# Substitutions in a minibinder against a Rhizobium AraC-type domain protein

The target was an AraC-type arabinose-binding/dimerisation domain-containing protein from Rhizobium.

Target sequence: MFGPMREYLRIPIRVEVVRADEIISASGERWDSVPHWAVECYGHGQMVVAETGVTLFNGSEALRAQPGDFVVRDHKGAFSVYDQTAFDQSFMPAHSAEVYKLHAA

Starting binder sequence: SLAGIDVSDVSPEAAERAIRRVIRENGGDPGEPGAAIIAARARMLRTPEILRRFLEYLIVHLELEREANQ

Computed backbone of the complex, before any changes:
Amino acid sequence: MFGPMREYLRIPIRVEVVRADEIISASGERWDSVPHWAVECYGHGQMVVAETGVTLFNGSEALRAQPGDFVVRDHKGAFSVYDQTAFDQSFMPAHSAEVYKLHAA
Amino acid sequence: SLAGIDVSDVSPEAAERAIRRVIRENGGDPGEPGAAIIAARARMLRTPEILRRFLEYLIVHLELEREANQ
Repeated sequence: MFGPMREYLRIPIRVEVVRADEIISASGERWDSVPHWAVECYGHGQMVVAETGVTLFNGSEALRAQPGDFVVRDHKGAFSVYDQTAFDQSFMPAHSAEVYKLHAA
Repeated sequence: SLAGIDVSDVSPEAAERAIRRVIRENGGDPGEPGAAIIAARARMLRTPEILRRFLEYLIVHLELEREANQ
């Protein structure tokens, strides 16, 4: 005889996101619109920025983000790159979770 | 390895010269606007270790760009 099923939801994990376009347009002098971690990544020599895209180095792996792509930094500090479709399928704005709490009242 | 490239001087001017040299030696055009954009960001490369790392990554970046254009 099976006992009752115990259902739990996994706690969502927040990530930080910047579009490659924003990094490209920062043009060295205008990094105020880009997350601090991206500025640090560039300052540590881990990023090459060109008009054609951004190349980030994550250990021995090179990650390429073209204009229109999203650079995602997870809670462990690891980077990944998503195109628009993959990003929309994988992430939601963090404020959307807060809005849905109001509807539960 | 970055044979013959001095990374001990991390002034923006010296870093820019090193960047343009790497671009030239790796099949890029150091005089094009894209190279100038890359070089202009050199002032954030504050130590010889960081400059060396960036230059090594720049070589890989240039190889990936050539492969994407073939």

All structures and binding changes described here were predicted by computation, not observed in experiments.

## Round 1: L58->F and L64->R

The substitutions L58->F and L64->R, both in the binder's third helix, were predicted to impair binding. Neither this variant nor the starting design could be placed reliably on the target, so contacts offered no explanation. The starting design remained the reference, the best design so far.

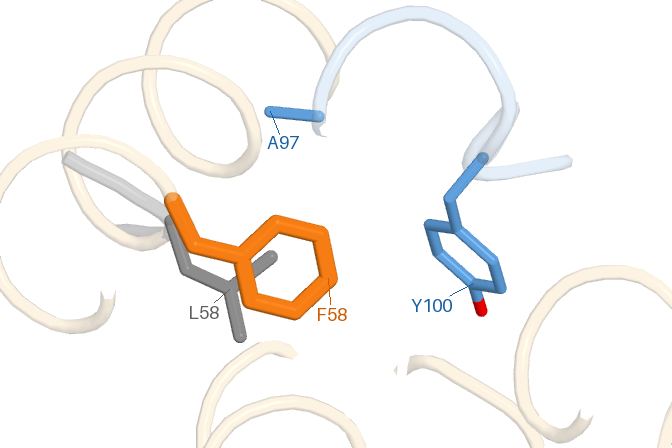
L58->F near target A97 and Y100 (blue), with the old side chain gray, the new one orange and the old binder overlaid on the new pose. Only one of the repeated predictions is pictured each time, with dashes for its possible hydrogen bonds; the description keeps to bonds found in a majority of the models.

## Round 2: R41->M

R41->M, in the second helix, gave a poorer predicted binder. It exchanged a positive charge for a flexible hydrophobic side chain, but the binding mode stayed uncertain, and the substitution was dropped.

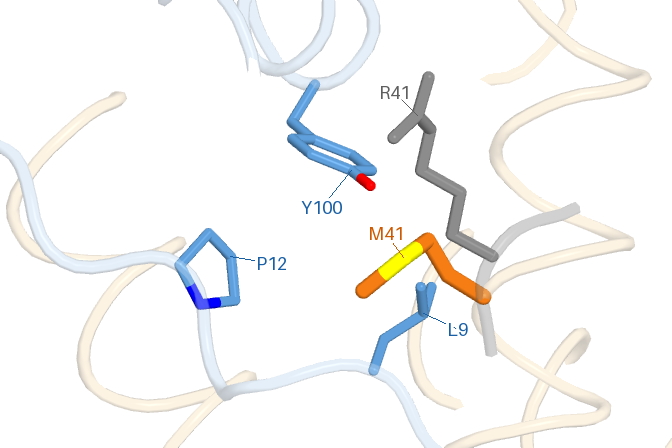
R41->M near target L9, P12 and Y100, with the old binder overlaid on the new pose.

## Round 3: R53->L and F54->A

With R53->L and F54->A, predicted binding was reduced. The third helix gave up a charge and an aromatic ring, but without a dependable complex the decline could not be traced to any contact.

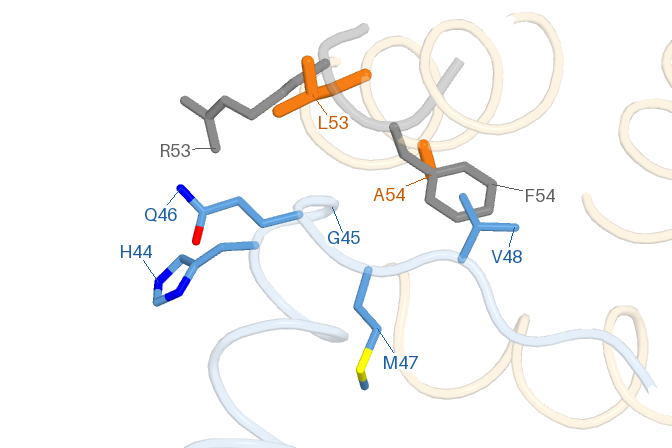
R53->L and F54->A beside target residues H44 to V48.

## Round 4: F54->Y and H61->N

F54->Y and H61->N together weakened the modelled interaction. One added a hydroxyl to the third helix, and the other replaced an imidazole with a smaller amide. The binder's placement was still unresolved, and the reference stood.

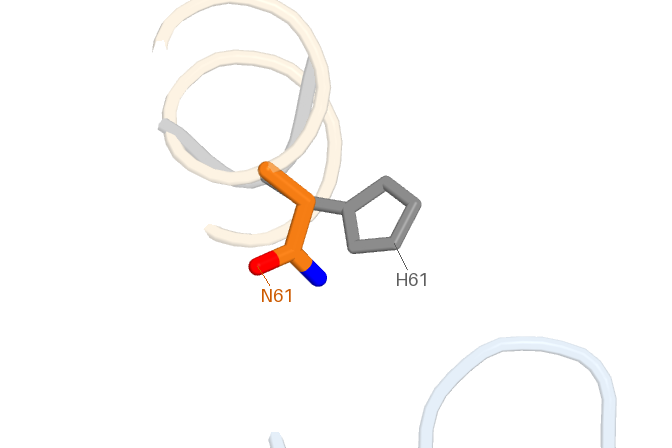
H61->N, with the old binder overlaid on the new pose and no target residue near enough to show.

## Round 5: I38->A and Y57->N

I38->A in the second helix and Y57->N in the third were predicted to improve binding greatly. The binder now took up a well-defined position. Its N57 hydrogen-bonded to the backbone of target G45 and lay against target F57, while its A38 only grazed target S27 and Y42.

A short amide may have suited the target's loop backbone better than a bulky tyrosine, and alanine may have relieved crowding, but neither substitution was tested alone. Both were carried forward in the new reference.

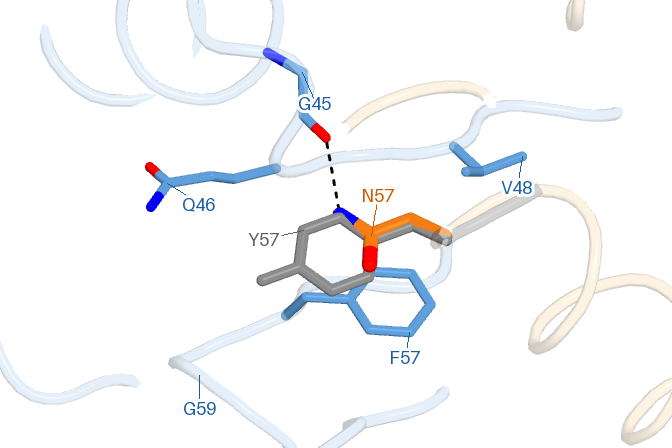
Y57->N among target G45, Q46, V48, F57 and G59.

## Round 6: M44->R and N57->R

The variant with M44->R and N57->R was expected to be a much weaker binder. In the reference, M44 on the second helix rested against target Y42 and G43, and binder N57 bonded to the backbone of target G45. With long, charged arginines at both positions, no reliable binding mode remained, and the pair was discarded.

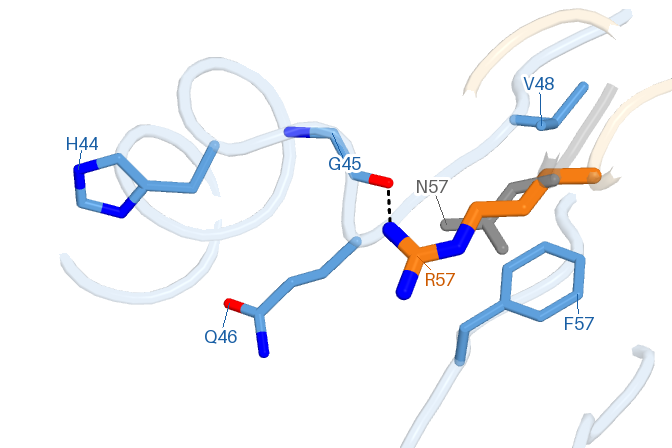
N57->R near target H44, G45, Q46, V48 and F57.

## Round 7: A35->Y and M44->R

A35->Y and M44->R, both in the second helix, left predicted binding essentially unchanged. Binder A35 had touched target V49 and bonded through its backbone to target Y42, whereas Y35 found no lasting partner. Binder A39 also lost contact with Y42, but R44 lay against target W31 and Y42.

Arginine thus seemed tolerable at position 44, hinting that N57->R had been the larger problem in round 6. The reference was retained.

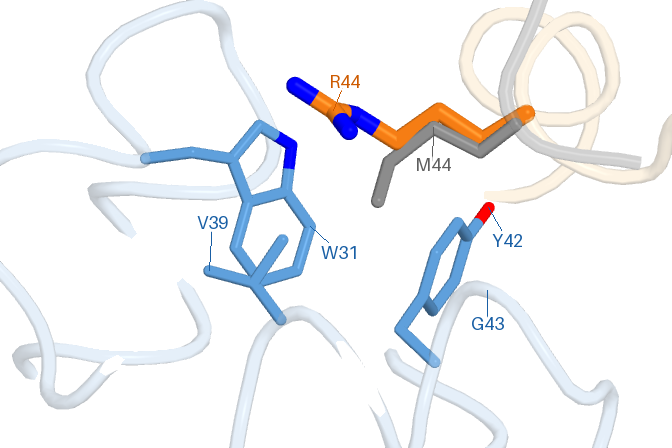
M44->R beside target W31, V39, Y42 and G43.

## Round 8: R41->Q

The modelled interaction got stronger with R41->Q. Binder R41 had made no persistent contact. Q41 lay against target Y42, bonded to it through its own backbone, and formed hydrogen bonds to the backbone of target Y42 and M47. Along the same helix, binder I37 gained contact with target A50 and E51, while binder A35 and A39 lost their contacts.

A neutral amide can both donate and accept hydrogen bonds, which probably suited this stretch of accessible backbone. Q41 joined the reference.

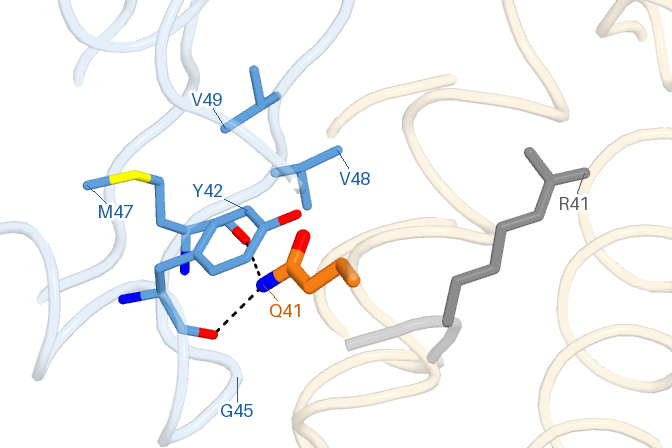
R41->Q near target Y42, G45, M47, V48 and V49, with the old binder overlaid on the new pose.

## Round 9: E65->Y

E65->Y, late in the third helix, was predicted to impair binding. The glutamate had hydrogen-bonded to target T52, whereas tyrosine merely leaned on it. Contact with a ring apparently did not compensate for the polar interaction, so E65 stayed.

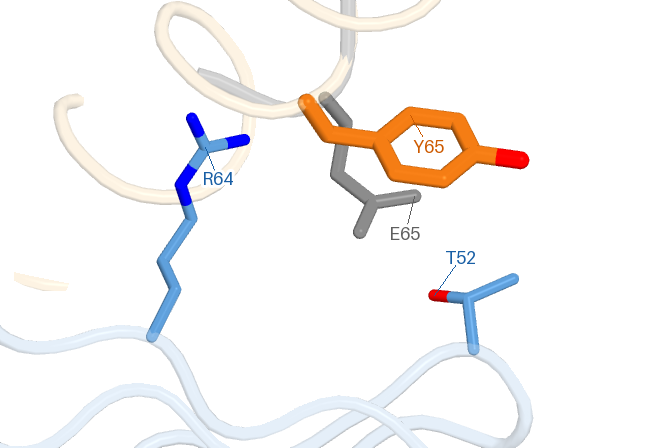
E65->Y beside target T52 and R64.

## Round 10: F54->W

F54->W produced a poorer predicted binder. Like the phenylalanine, tryptophan sat against target G45 and V48, and it added a hydrogen bond to the backbone of target M47. However, binder H61 lost its packing against target T55. The larger ring may have shifted the third helix, costing more than the new bond supplied.

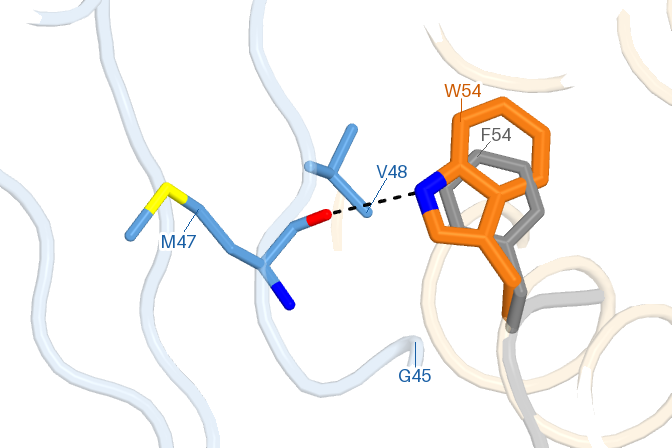
F54->W beside target G45, M47 and V48.

## Round 11: F54->M

Predicted binding was sharply reduced by F54->M. Methionine kept the contact with target G45 but lost the one with target V48. Together with round 10, this suggested that a flat ring of phenylalanine's size fitted the patch better than a larger ring or a flexible chain. F54 was kept.

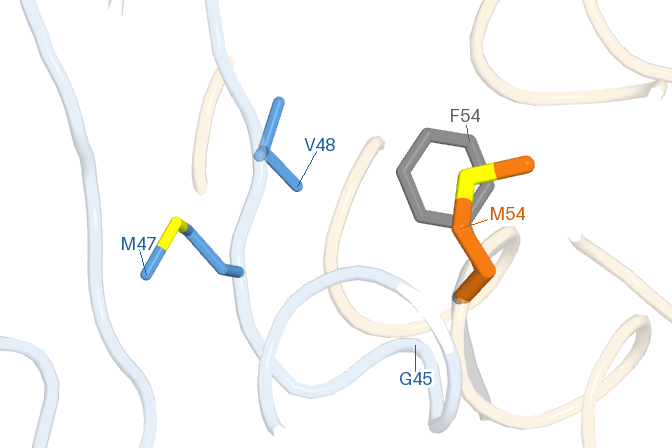
F54->M beside target G45, M47 and V48.

## Round 12: I50->S and V60->R

With I50->S and V60->R in the third helix, the design was expected to be a stronger binder. S50 touched target H44, as isoleucine had. R60 preserved valine's contact with target F57 and added hydrogen bonds to the backbone of target G59 and S60.

Elsewhere, binder Q41 traded its bond to target M47 for another to Y42. Binder M44 reached target W31, binder H61 shifted its packing from target T55 to F57, and binder I37 left target E51. Arginine's reach to the loop backbone was a plausible source of the gain, although its effect was not separated from that of S50. Both entered the reference.

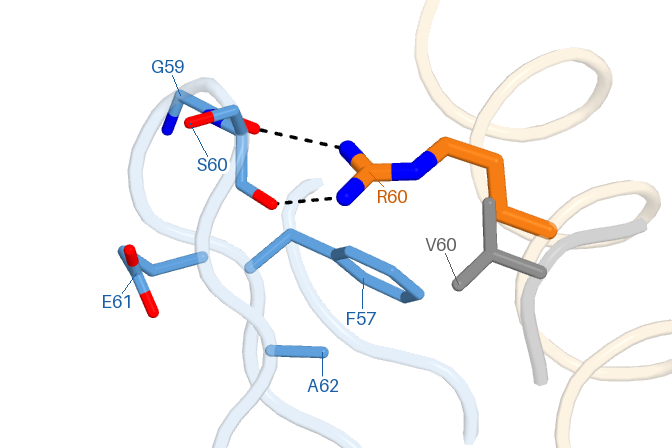
V60->R near target F57, G59, S60, E61 and A62.

## Round 13: R43->L and F54->I

R43->L and F54->I made the modelled interaction far weaker. Binder R43, in the second helix, had bonded to the backbone of target G28, and F54 had covered target G45 and V48. The variant could no longer be positioned with confidence. Leucine's side chain cannot form hydrogen bonds and isoleucine lacks a flat ring, so either could have contributed. Neither was kept.

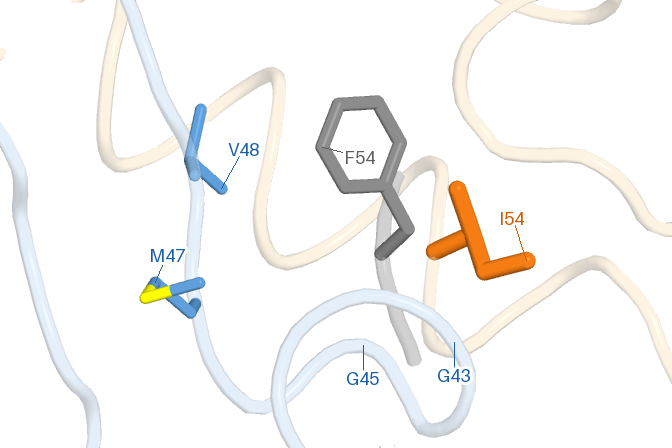
F54->I near target G43, G45, M47 and V48.

## Round 14: N57->G and E65->L

N57->G and E65->L were predicted to impair binding severely, and the binder's placement again became uncertain. Glycine removed the amide that had engaged target G45 and F57, and it also tends to destabilise helices. Binder E65 had only brushed target T52 and R64 in this reference, making N57->G the likelier cause, though an unproven one.

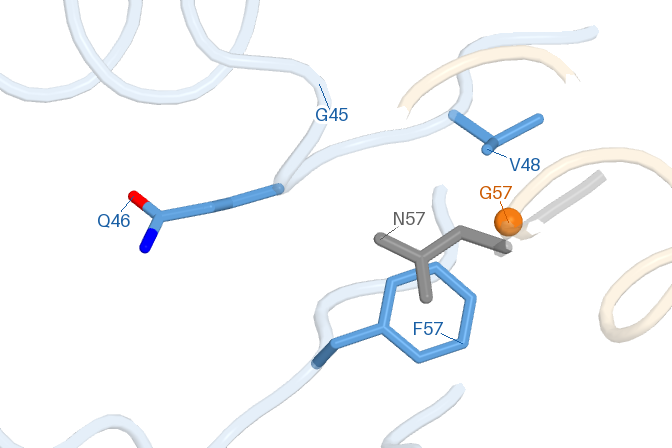
N57->G near target G45, Q46, V48 and F57.

## Round 15: Q41->I and R53->T

Combining Q41->I with R53->T gave a much poorer predicted binder. I41 still touched target Y42, but without glutamine's hydrogen bonds. T53 still touched target G45, but lacked arginine's bond to the backbone of target H44. Binder L58 also lost contact with target V48. Touching the same residues apparently could not replace bonding to them, although each substitution's share was unknown.

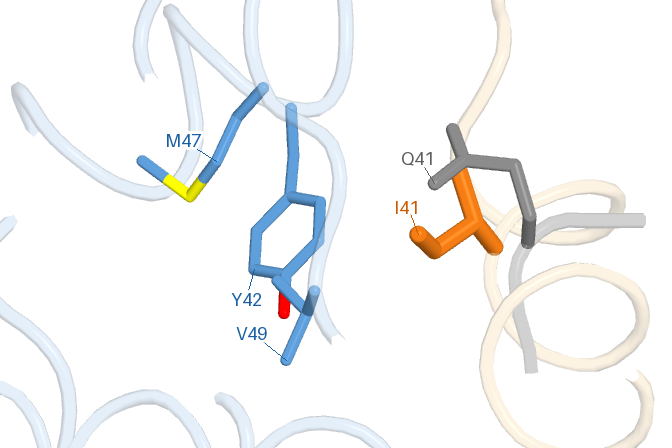
Q41->I beside target Y42, M47 and V49.

## Round 16: N57->H and H61->N

Predicted binding was reduced with N57->H and H61->N. H57 retained the bond to the backbone of target G45 and the contact with target F57. N61, like the histidine before it, touched target V48 and F57 and bonded to T55. Binder L58 lost target V48, while binder P33 and I37 gained target E51 and V49, respectively. These contacts did not clearly explain the decline, and the reference was unchanged.

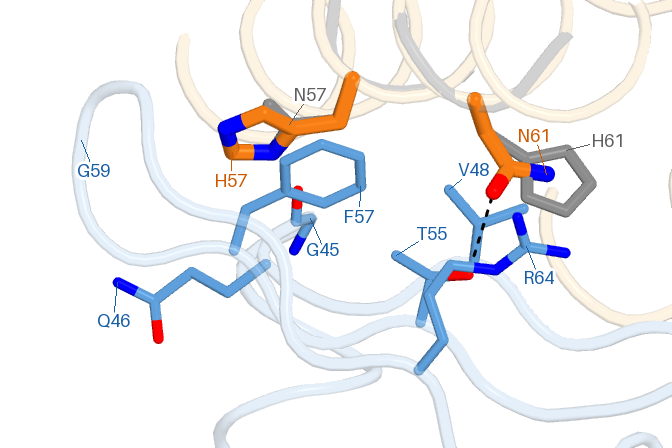
N57->H and H61->N among target G45, Q46, V48, T55, F57, G59 and R64.

## The resulting design

The best design was the reference from round 12, carrying I38->A, R41->Q, I50->S, Y57->N and V60->R. It was predicted to bind far better than the starting design, with a confidently modelled interface.

Final binder sequence: SLAGIDVSDVSPEAAERAIRRVIRENGGDPGEPGAAIAAAQARMLRTPESLRRFLENLIRHLELEREANQ

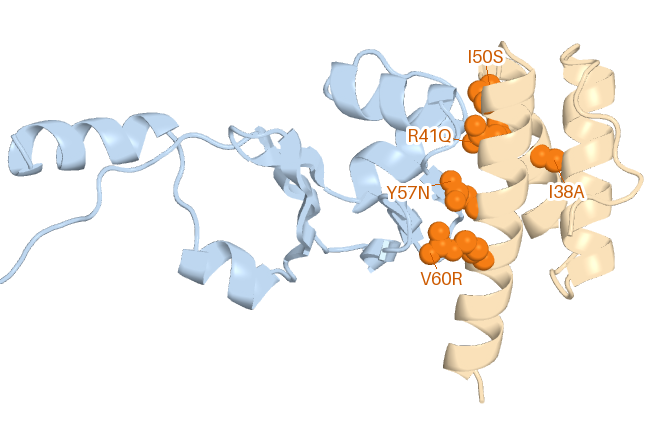
The whole final complex, with the target pale blue, the binder pale orange and the side chains that differ from the start as orange spheres.

## What this target wants from a binder

The predictions favored hydrogen bonds to the target's backbone, combined with closely fitted packing. On the binder's second helix, this meant an amide at Q41 against target Y42, a long donor at R43 for target G28, and a long side chain at M44 beside target W31 and Y42. The favored designs also had a small residue at binder position 38.

On the third helix, the predictions favored phenylalanine at position 54 over target G45 and V48, a compact amide at N57 for target G45, and arginines at positions 53 and 60 to reach the backbone of target H44 and of G59 and S60. Hydrophobic binder L58 covered target V48, and binder H61 combined packing with a bond to target T55.

Single substitutions argued against tryptophan or methionine at binder position 54 and tyrosine at 65. Paired ones suggested, less certainly, avoiding arginine, glycine or histidine at 57 and preserving the hydrogen bonds from positions 41, 43 and 53.